Mutating a nanobody against a DUF7673 domain-containing protein

The target is a DUF7673 domain-containing protein, possibly just one domain of it. Its site combines a loop near the N-terminus with a helical surface of hydrophobic, polar and charged side chains.

Target sequence: MTKNEESLGKLFGAQLVKSLIDIQATKVLRRLVPAALCHTETGGVVGRLLLGLEDGEAHPFNLNDLRRLDPILQDECLLVIALDGTAMLKVRQRIERDDNGRVVWALLNSMWAPKQPNA

Starting nanobody (VHH) sequence: QVQLVESGGGLVQPGGSLRLSCAASGRTFRNYMMNWVRQPPGKGLEWVSGIRWNGSLATYADSVEGRFTIIRDNDKKMVYLQMTSLKTEDTAVYYCARTHFFLFRLYYEGQGTQVTVSS

Backbone model:
Amino acid sequence: MTKNEESLGKLFGAQLVKSLIDIQATKVLRRLVPAALCHTETGGVVGRLLLGLEDGEAHPFNLNDLRRLDPILQDECLLVIALDGTAMLKVRQRIERDDNGRVVWALLNSMWAPKQPNA
Amino acid sequence: QVQLVESGGGLVQPGGSLRLSCAASGRTFRNYMMNWVRQPPGKGLEWVSGIRWNGSLATYADSVEGRFTIIRDNDKKMVYLQMTSLKTEDTAVYYCARTHFFLFRLYYEGQGTQVTVSS
Repeated sequence: MTKNEESLGKLFGAQLVKSLIDIQATKVLRRLVPAALCHTETGGVVGRLLLGLEDGEAHPFNLNDLRRLDPILQDECLLVIALDGTAMLKVRQRIERDDNGRVVWALLNSMWAPKQPNA
Repeated sequence: QVQLVESGGGLVQPGGSLRLSCAASGRTFRNYMMNWVRQPPGKGLEWVSGIRWNGSLATYADSVEGRFTIIRDNDKKMVYLQMTSLKTEDTAVYYCARTHFFLFRLYYEGQGTQVTVSS
């Protein structure tokens, strides 16, 4: 590759970047989980996204639903997708490690997992 | 080309306040998450705070939350770290760093600015 593509400054080490990713994922979920636990259209979008990140086959997610979110919440949803792709701790694992996290995950499934065939 | 220059460090007593500045250049400043990273003497690097491109999503390491405020001025291409209630463990060299939203690589170009919190 050309030298011009590598002129980005000095790079901090992977351990610091890994720490940053972990902190961001934790803080994003502290905002997304309460939103998903509301019985609202917005809560449904966020909830189905979180379930889909764990098991997309069981919990298909319609990407068009992101358009219904306000810009800040949309940005946070995009961030959690990107963080999940780093092969760090998965969304379910992060939620279940907090106090009452297993109850939270069970509630998300109860509220948003599909019980009906696509009609 | 983005260049990042830190300033505003100094010697301060515990409980004091200090404001760090980061001057950036380049047309793509608005596209980056901007961050403060610090290195305490004899210790590894740690991420302190970050602020997303539109200024609406500031995040903090737990050790500084409630005491530090990150501020971004896209028109002036400036990032600030307002530090209050400073403690001796905040003594470090502070670096201004940037990352592209989806790459999670953290870049710096300055030599940092020294903050010393001592009685």

All structures and outcomes here come from computational prediction, with no assay behind them. Numbering is sequential along each chain and follows no antibody scheme.

In the starting model, binder L106 and Y108 form backbone hydrogen bonds with F12 and K10 of the target loop. Binder F101, F102 and F104, in the CDR3 loop, cover a hydrophobic helical patch, while binder R52 and E65 form salt bridges with target D75 and K27. Each candidate is made from, and compared with, the best design so far, called the parent.

With F102Y/L106K applied, predicted binding is greatly reduced. In the parent, binder F102 rests on target A82, and binder L106 lies against target F12 and L16. The candidate cannot be placed reliably. Burying a charged lysine among hydrophobic residues is a plausible cost, though the tyrosine may contribute.

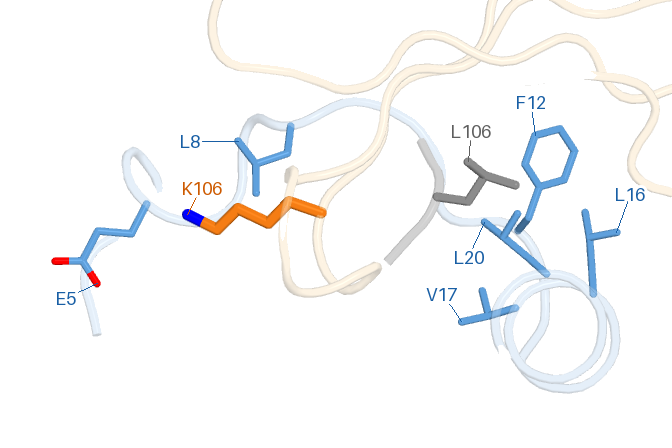
L106K is overlaid on the parent's pose near target F12 and L16, with the old side chain gray, the new one orange and target residues blue. The close-ups each come from a single predicted structure, whose polar contacts are dashed; the text counts only contacts that most of the models share.

If F101Y/F104Y is introduced, binding is expected to weaken. Binder position 101 goes from packing against target L78 and L79 to grazing L79. Position 104 keeps target T86 but loses I21, A82 and L83. Each ring gains only a hydroxyl, which suggests that this patch accommodates at least one of those polar groups poorly.

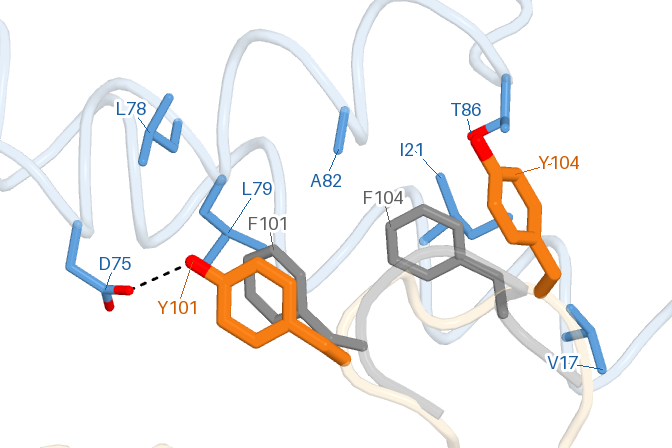
F101Y and F104Y appear with target I21, L78, L79, A82 and T86.

The modelled grip of the L57V/T59N candidate loosens sharply. In the parent, binder L57 leans on target E76, while binder T59 hydrogen-bonds to target Q24 and touches K27. Valine has less reach and asparagine places its polar atoms differently, but without a dependable pose either explanation is a guess.

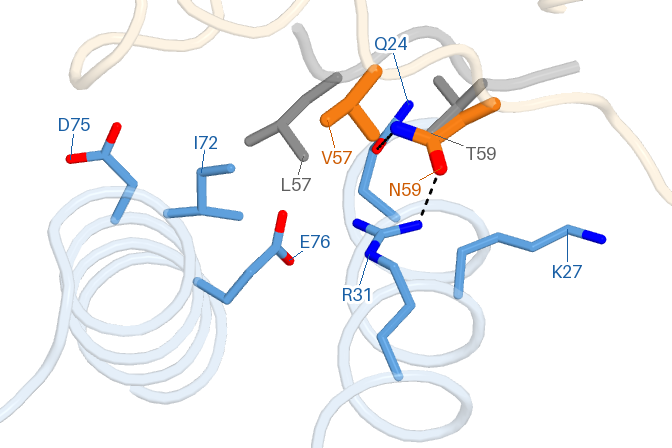
L57V and T59N are shown near target Q24, K27 and E76.

M33Q/A58T/F104N/Y107D seems to hurt predicted binding badly. It removes the rings of binder F104, from the helical patch, and Y107, from target L8 and L11. Binder M33 and A58 have little or no contact to lose. No trustworthy pose emerges, perhaps because small polar groups cannot replace that aromatic packing.

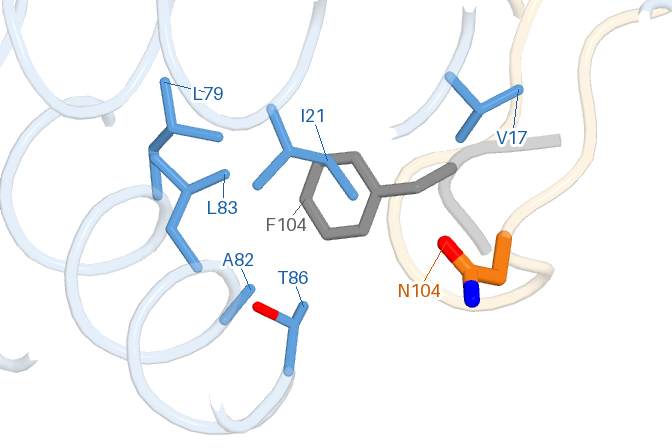
F104N is overlaid on the parent's pose beside target I21, A82, L83 and T86.

With L103I/F104T applied, computed binding is enhanced. Binder L103 has no stable contact, whereas I103 nestles against target L20, I21, Q24 and L83. The smaller T104 only brushes target V17 and T86, so the hydrophobic anchor appears to move along by one residue. Binder F101 also gains target A82, and binder Y108 gains target L11. Neither mutation is tested alone, and both pass into the new parent.

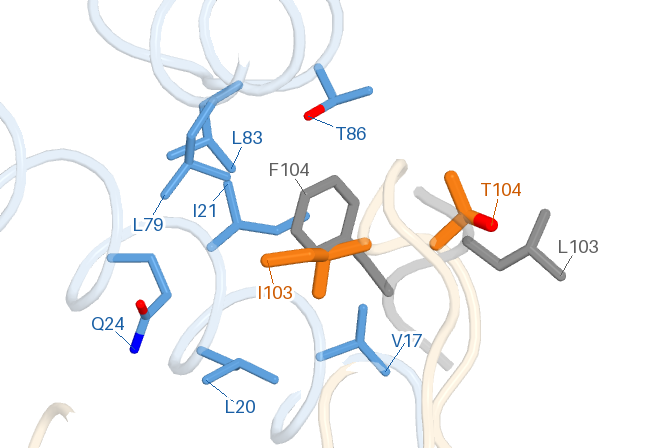
L103I and F104T appear among target V17, L20, I21, Q24, L83 and T86.

If A58K/H100D/I103N/T104F is introduced, binding is predicted to weaken greatly. The model finds no convincing placement. Polar asparagine probably suits the surface under binder I103 poorly, and restoring F104 does not rescue the combination. The new charges at 58 and 100, positions without steady contacts in the parent, could also matter.

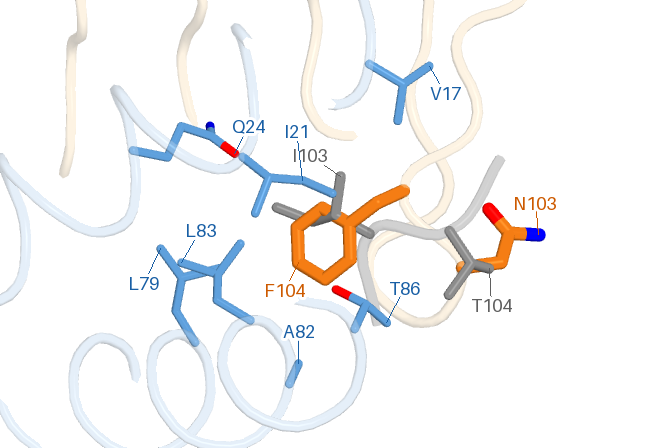
I103N and T104F are drawn with target I21, Q24, L83 and T86.

The predicted grip of the N54T/S56R candidate loosens. Binder N54 and S56 both skim target I72. Afterwards, T54 has no steady partner and R56 merely grazes target P71 and I72, with no salt bridge for its charge. Binder Y108 also loses target L11. These small shifts do not clearly explain the decline.

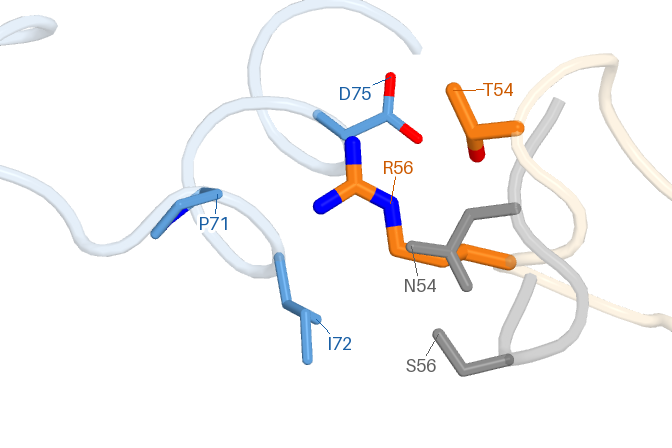
N54T and S56R are shown beside target P71, I72 and D75.

L57H/Y107W appears to do serious harm to modelled binding. In the parent, binder L57 lies against target D75 and E76, and binder Y107 against target L11. A polar imidazole or a bulkier indole may fit these places badly, but the pose is too uncertain to tell.

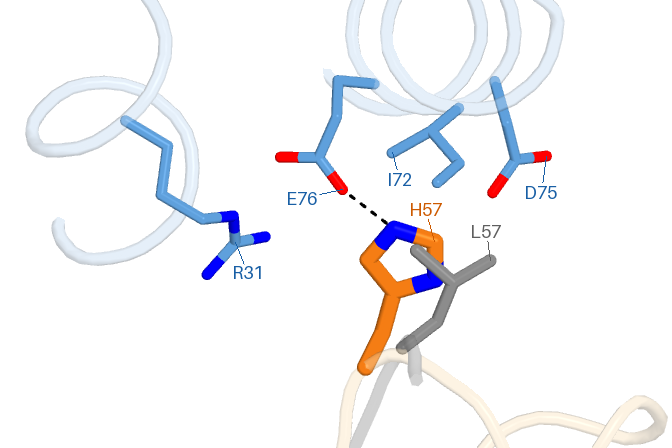
L57H appears with target R31, I72, D75 and E76.

With M33Q/S56R/A58T/T104R applied, predicted binding improves. Where binder M33 simply touches target Q24, the Q33 amide hydrogen-bonds to it. Binder R56 packs against target I72 and forms a salt bridge with D75, binder R104 reaches target T86, and position 58 still has no steady contact. Binder L45, W47 and L57 gain packing, while T59 loses its hydrogen bond to target Q24 and binder F101 leaves target L78 and L79.

All four mutations carry forward into the new parent. The added polar pairings plausibly outweigh the losses, yet M33Q, A58T and S56R each appeared in a poorer candidate earlier, so the accompanying residues seem to matter.

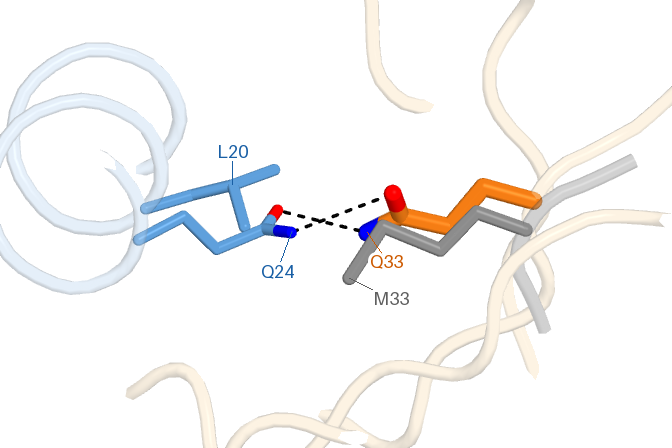
M33Q is shown next to target L20 and Q24.

The computed grip of the Q33S/R52I/R104N/Y108W candidate slackens greatly. The shorter S33 loses the hydrogen bond to target Q24, binder N104 loses target T86, and position 52 shifts from target L79 to D75. Binder I103 also gives up target L20 and a backbone hydrogen bond to T86. Binder W108 retains the tyrosine's contacts, so the damage probably lies along the helices, and new bonds to target E6 and S7 do not compensate.

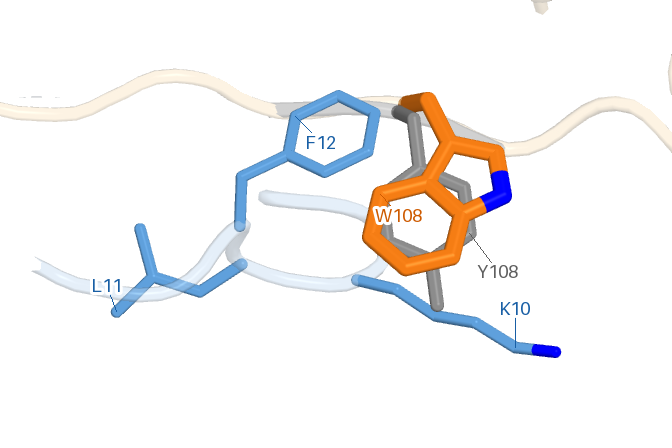
Y108W is drawn against target K10, L11 and F12.

If R52Y/R98S is introduced, binding is expected to fall steeply. Binder Y52 keeps target L79 and adds D75, while S98 loses only a faint touch on target E6. Binder I103 loses its backbone bond to target T86. The contacts hardly explain so large a drop, though removing positive charges near acidic residues may contribute.

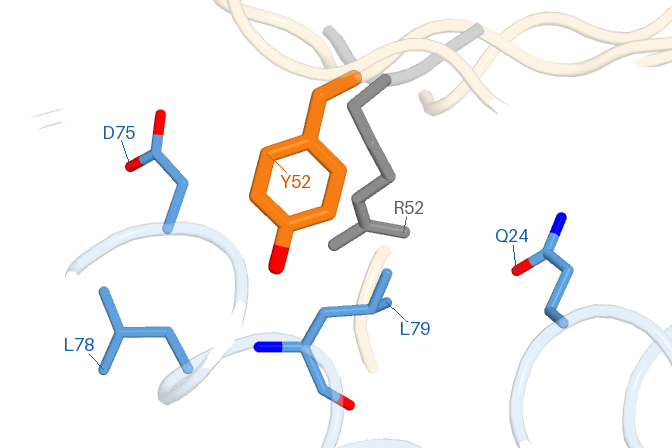
R52Y appears near target Q24, D75, L78 and L79.

Q33H/F101V looks very damaging to predicted binding. Binder H33 fails to keep the hydrogen bond to target Q24, and binder V101 scarcely reaches target A82, where the phenylalanine rests. Binder L57 and T59 lose packing too. Histidine may lack glutamine's flexible geometry, and valine the ring's reach.

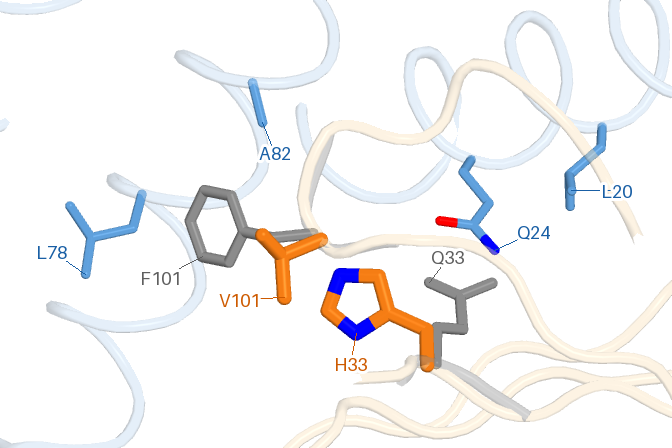
Q33H and F101V are shown with target L20, Q24, L78 and A82.

With I103A/Y107T applied, modelled binding is much reduced. Binder A103 loses target L20, L83 and T86, whereas binder T107 keeps target L11 and adds K10. Farther away, binder R52 and R56 lose their contacts, including the salt bridge. Trimming the isoleucine anchor to a methyl group is the likelier cause.

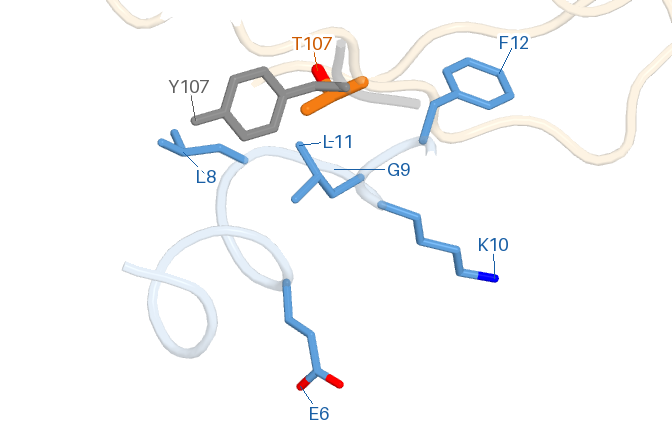
Y107T is drawn beside target K10, L11 and F12.

If N35D/L57F/R98Y/Y107P is introduced, binding is predicted to weaken severely. No reliable pose remains. In the parent, binder N35 and R98 make only glancing contacts, but L57 fits against target D75, E76 and L79, and binder Y107 covers target L11. Among several possible causes, proline could distort the backbone between binder L106 and Y108, which both bond to the target loop.

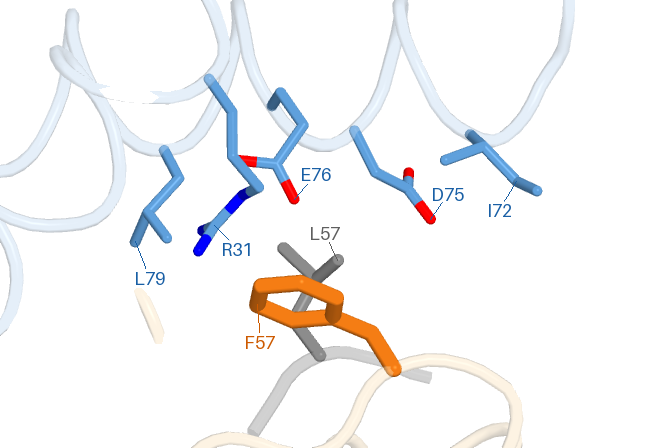
L57F appears among target I72, D75, E76 and L79.

The predicted grip of the N35D/I103M candidate becomes far looser. Binder M103 retains target L83 but loses L20 and the bond to T86, and binder Q33 no longer bonds to target Q24. Like the asparagine, binder D35 only skims the target, but it brings a charge near hydrophobic target L20. Either that charge or the loss of isoleucine's branched shape could be responsible.

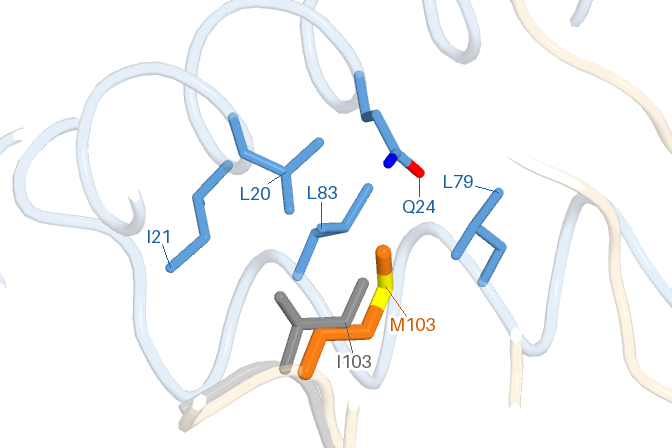
I103M is shown with target L20, I21, Q24 and L83.

N54M/Y108D seems to cost a great deal of computed binding. Methionine drops the hydrogen bond from binder N54 to target D75. Binder D108 merely grazes target L8, losing the backbone bond to K10 and the packing across K10, L11 and F12. The salt bridge to target D75 passes from binder R56 to R52. Both ends of the interface appear disturbed.

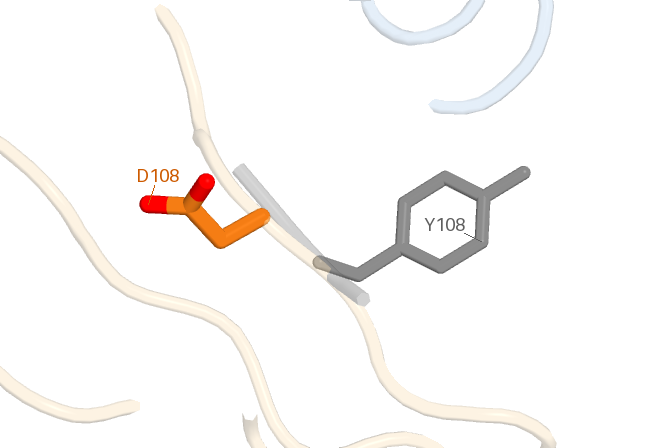
Y108D is shown with the parent overlaid on the candidate's pose and no target residue drawn.

With F101M/I103V/L106F/Y107H applied, expected binding drops sharply. All four parent residues engage hydrophobic target surfaces: F101 at A82, I103 at L20 and L83, L106 at F12, L16 and L20, and Y107 at L11. The replacements are mostly hydrophobic too, which suggests that shape matters, although the unsettled pose prevents a firmer explanation.

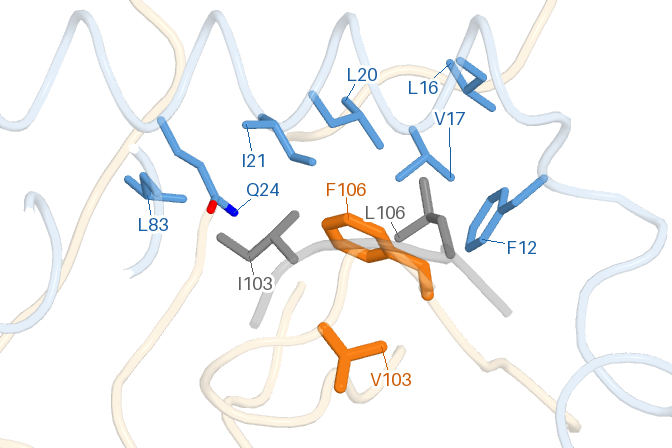
I103V and L106F appear with target F12, L16, L20 and L83.

The best design overall is therefore M33Q/S56R/A58T/L103I/F104R relative to the start. It is predicted to bind far better than the starting nanobody, and its interface is modelled with confidence.

Final sequence: QVQLVESGGGLVQPGGSLRLSCAASGRTFRNYQMNWVRQPPGKGLEWVSGIRWNGRLTTYADSVEGRFTIIRDNDKKMVYLQMTSLKTEDTAVYYCARTHFFIRRLYYEGQGTQVTVSS

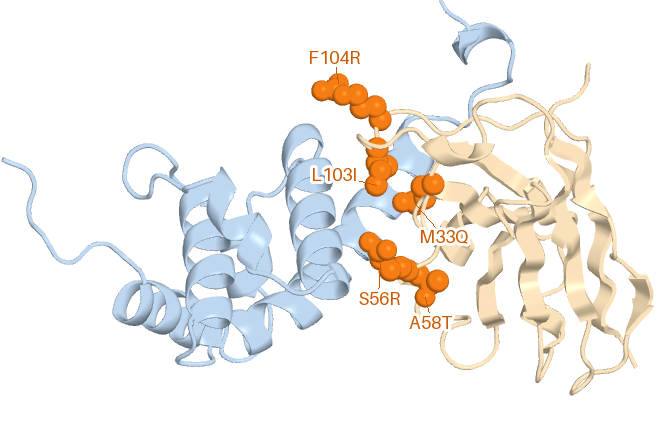
The whole final complex shows the target in pale blue and the binder in pale orange, with side chains that differ from the start as orange spheres.

Taken together, the predictions favor a binder that pairs with the target loop and fits closely over the hydrophobic helices. At the loop, they favor binder L106 and Y108 for backbone bonds and packing, Y107 over target L11, and binder V37, L45, Y95 and A97 around target F12. On the helices, they favor a branched isoleucine at binder 103 against target L20 and L83, supported by aromatic binder W47, F101 and F102. With that isoleucine present, position 104 need not be aromatic, and arginine can lie on target T86.

The favored polar partners are binder Q33 for target Q24, binder N54 and R56 for target D75, and acidic binder D62 and E65 for target K27. Binder R52 and L57 are best kept beside target L79. The predictions disfavor combinations that shrink position 103 or make it polar, put charge at 35, 106 or 108, or replace L57, F101 or Y107. Because every candidate carries several mutations, each of these single-position preferences remains an inference.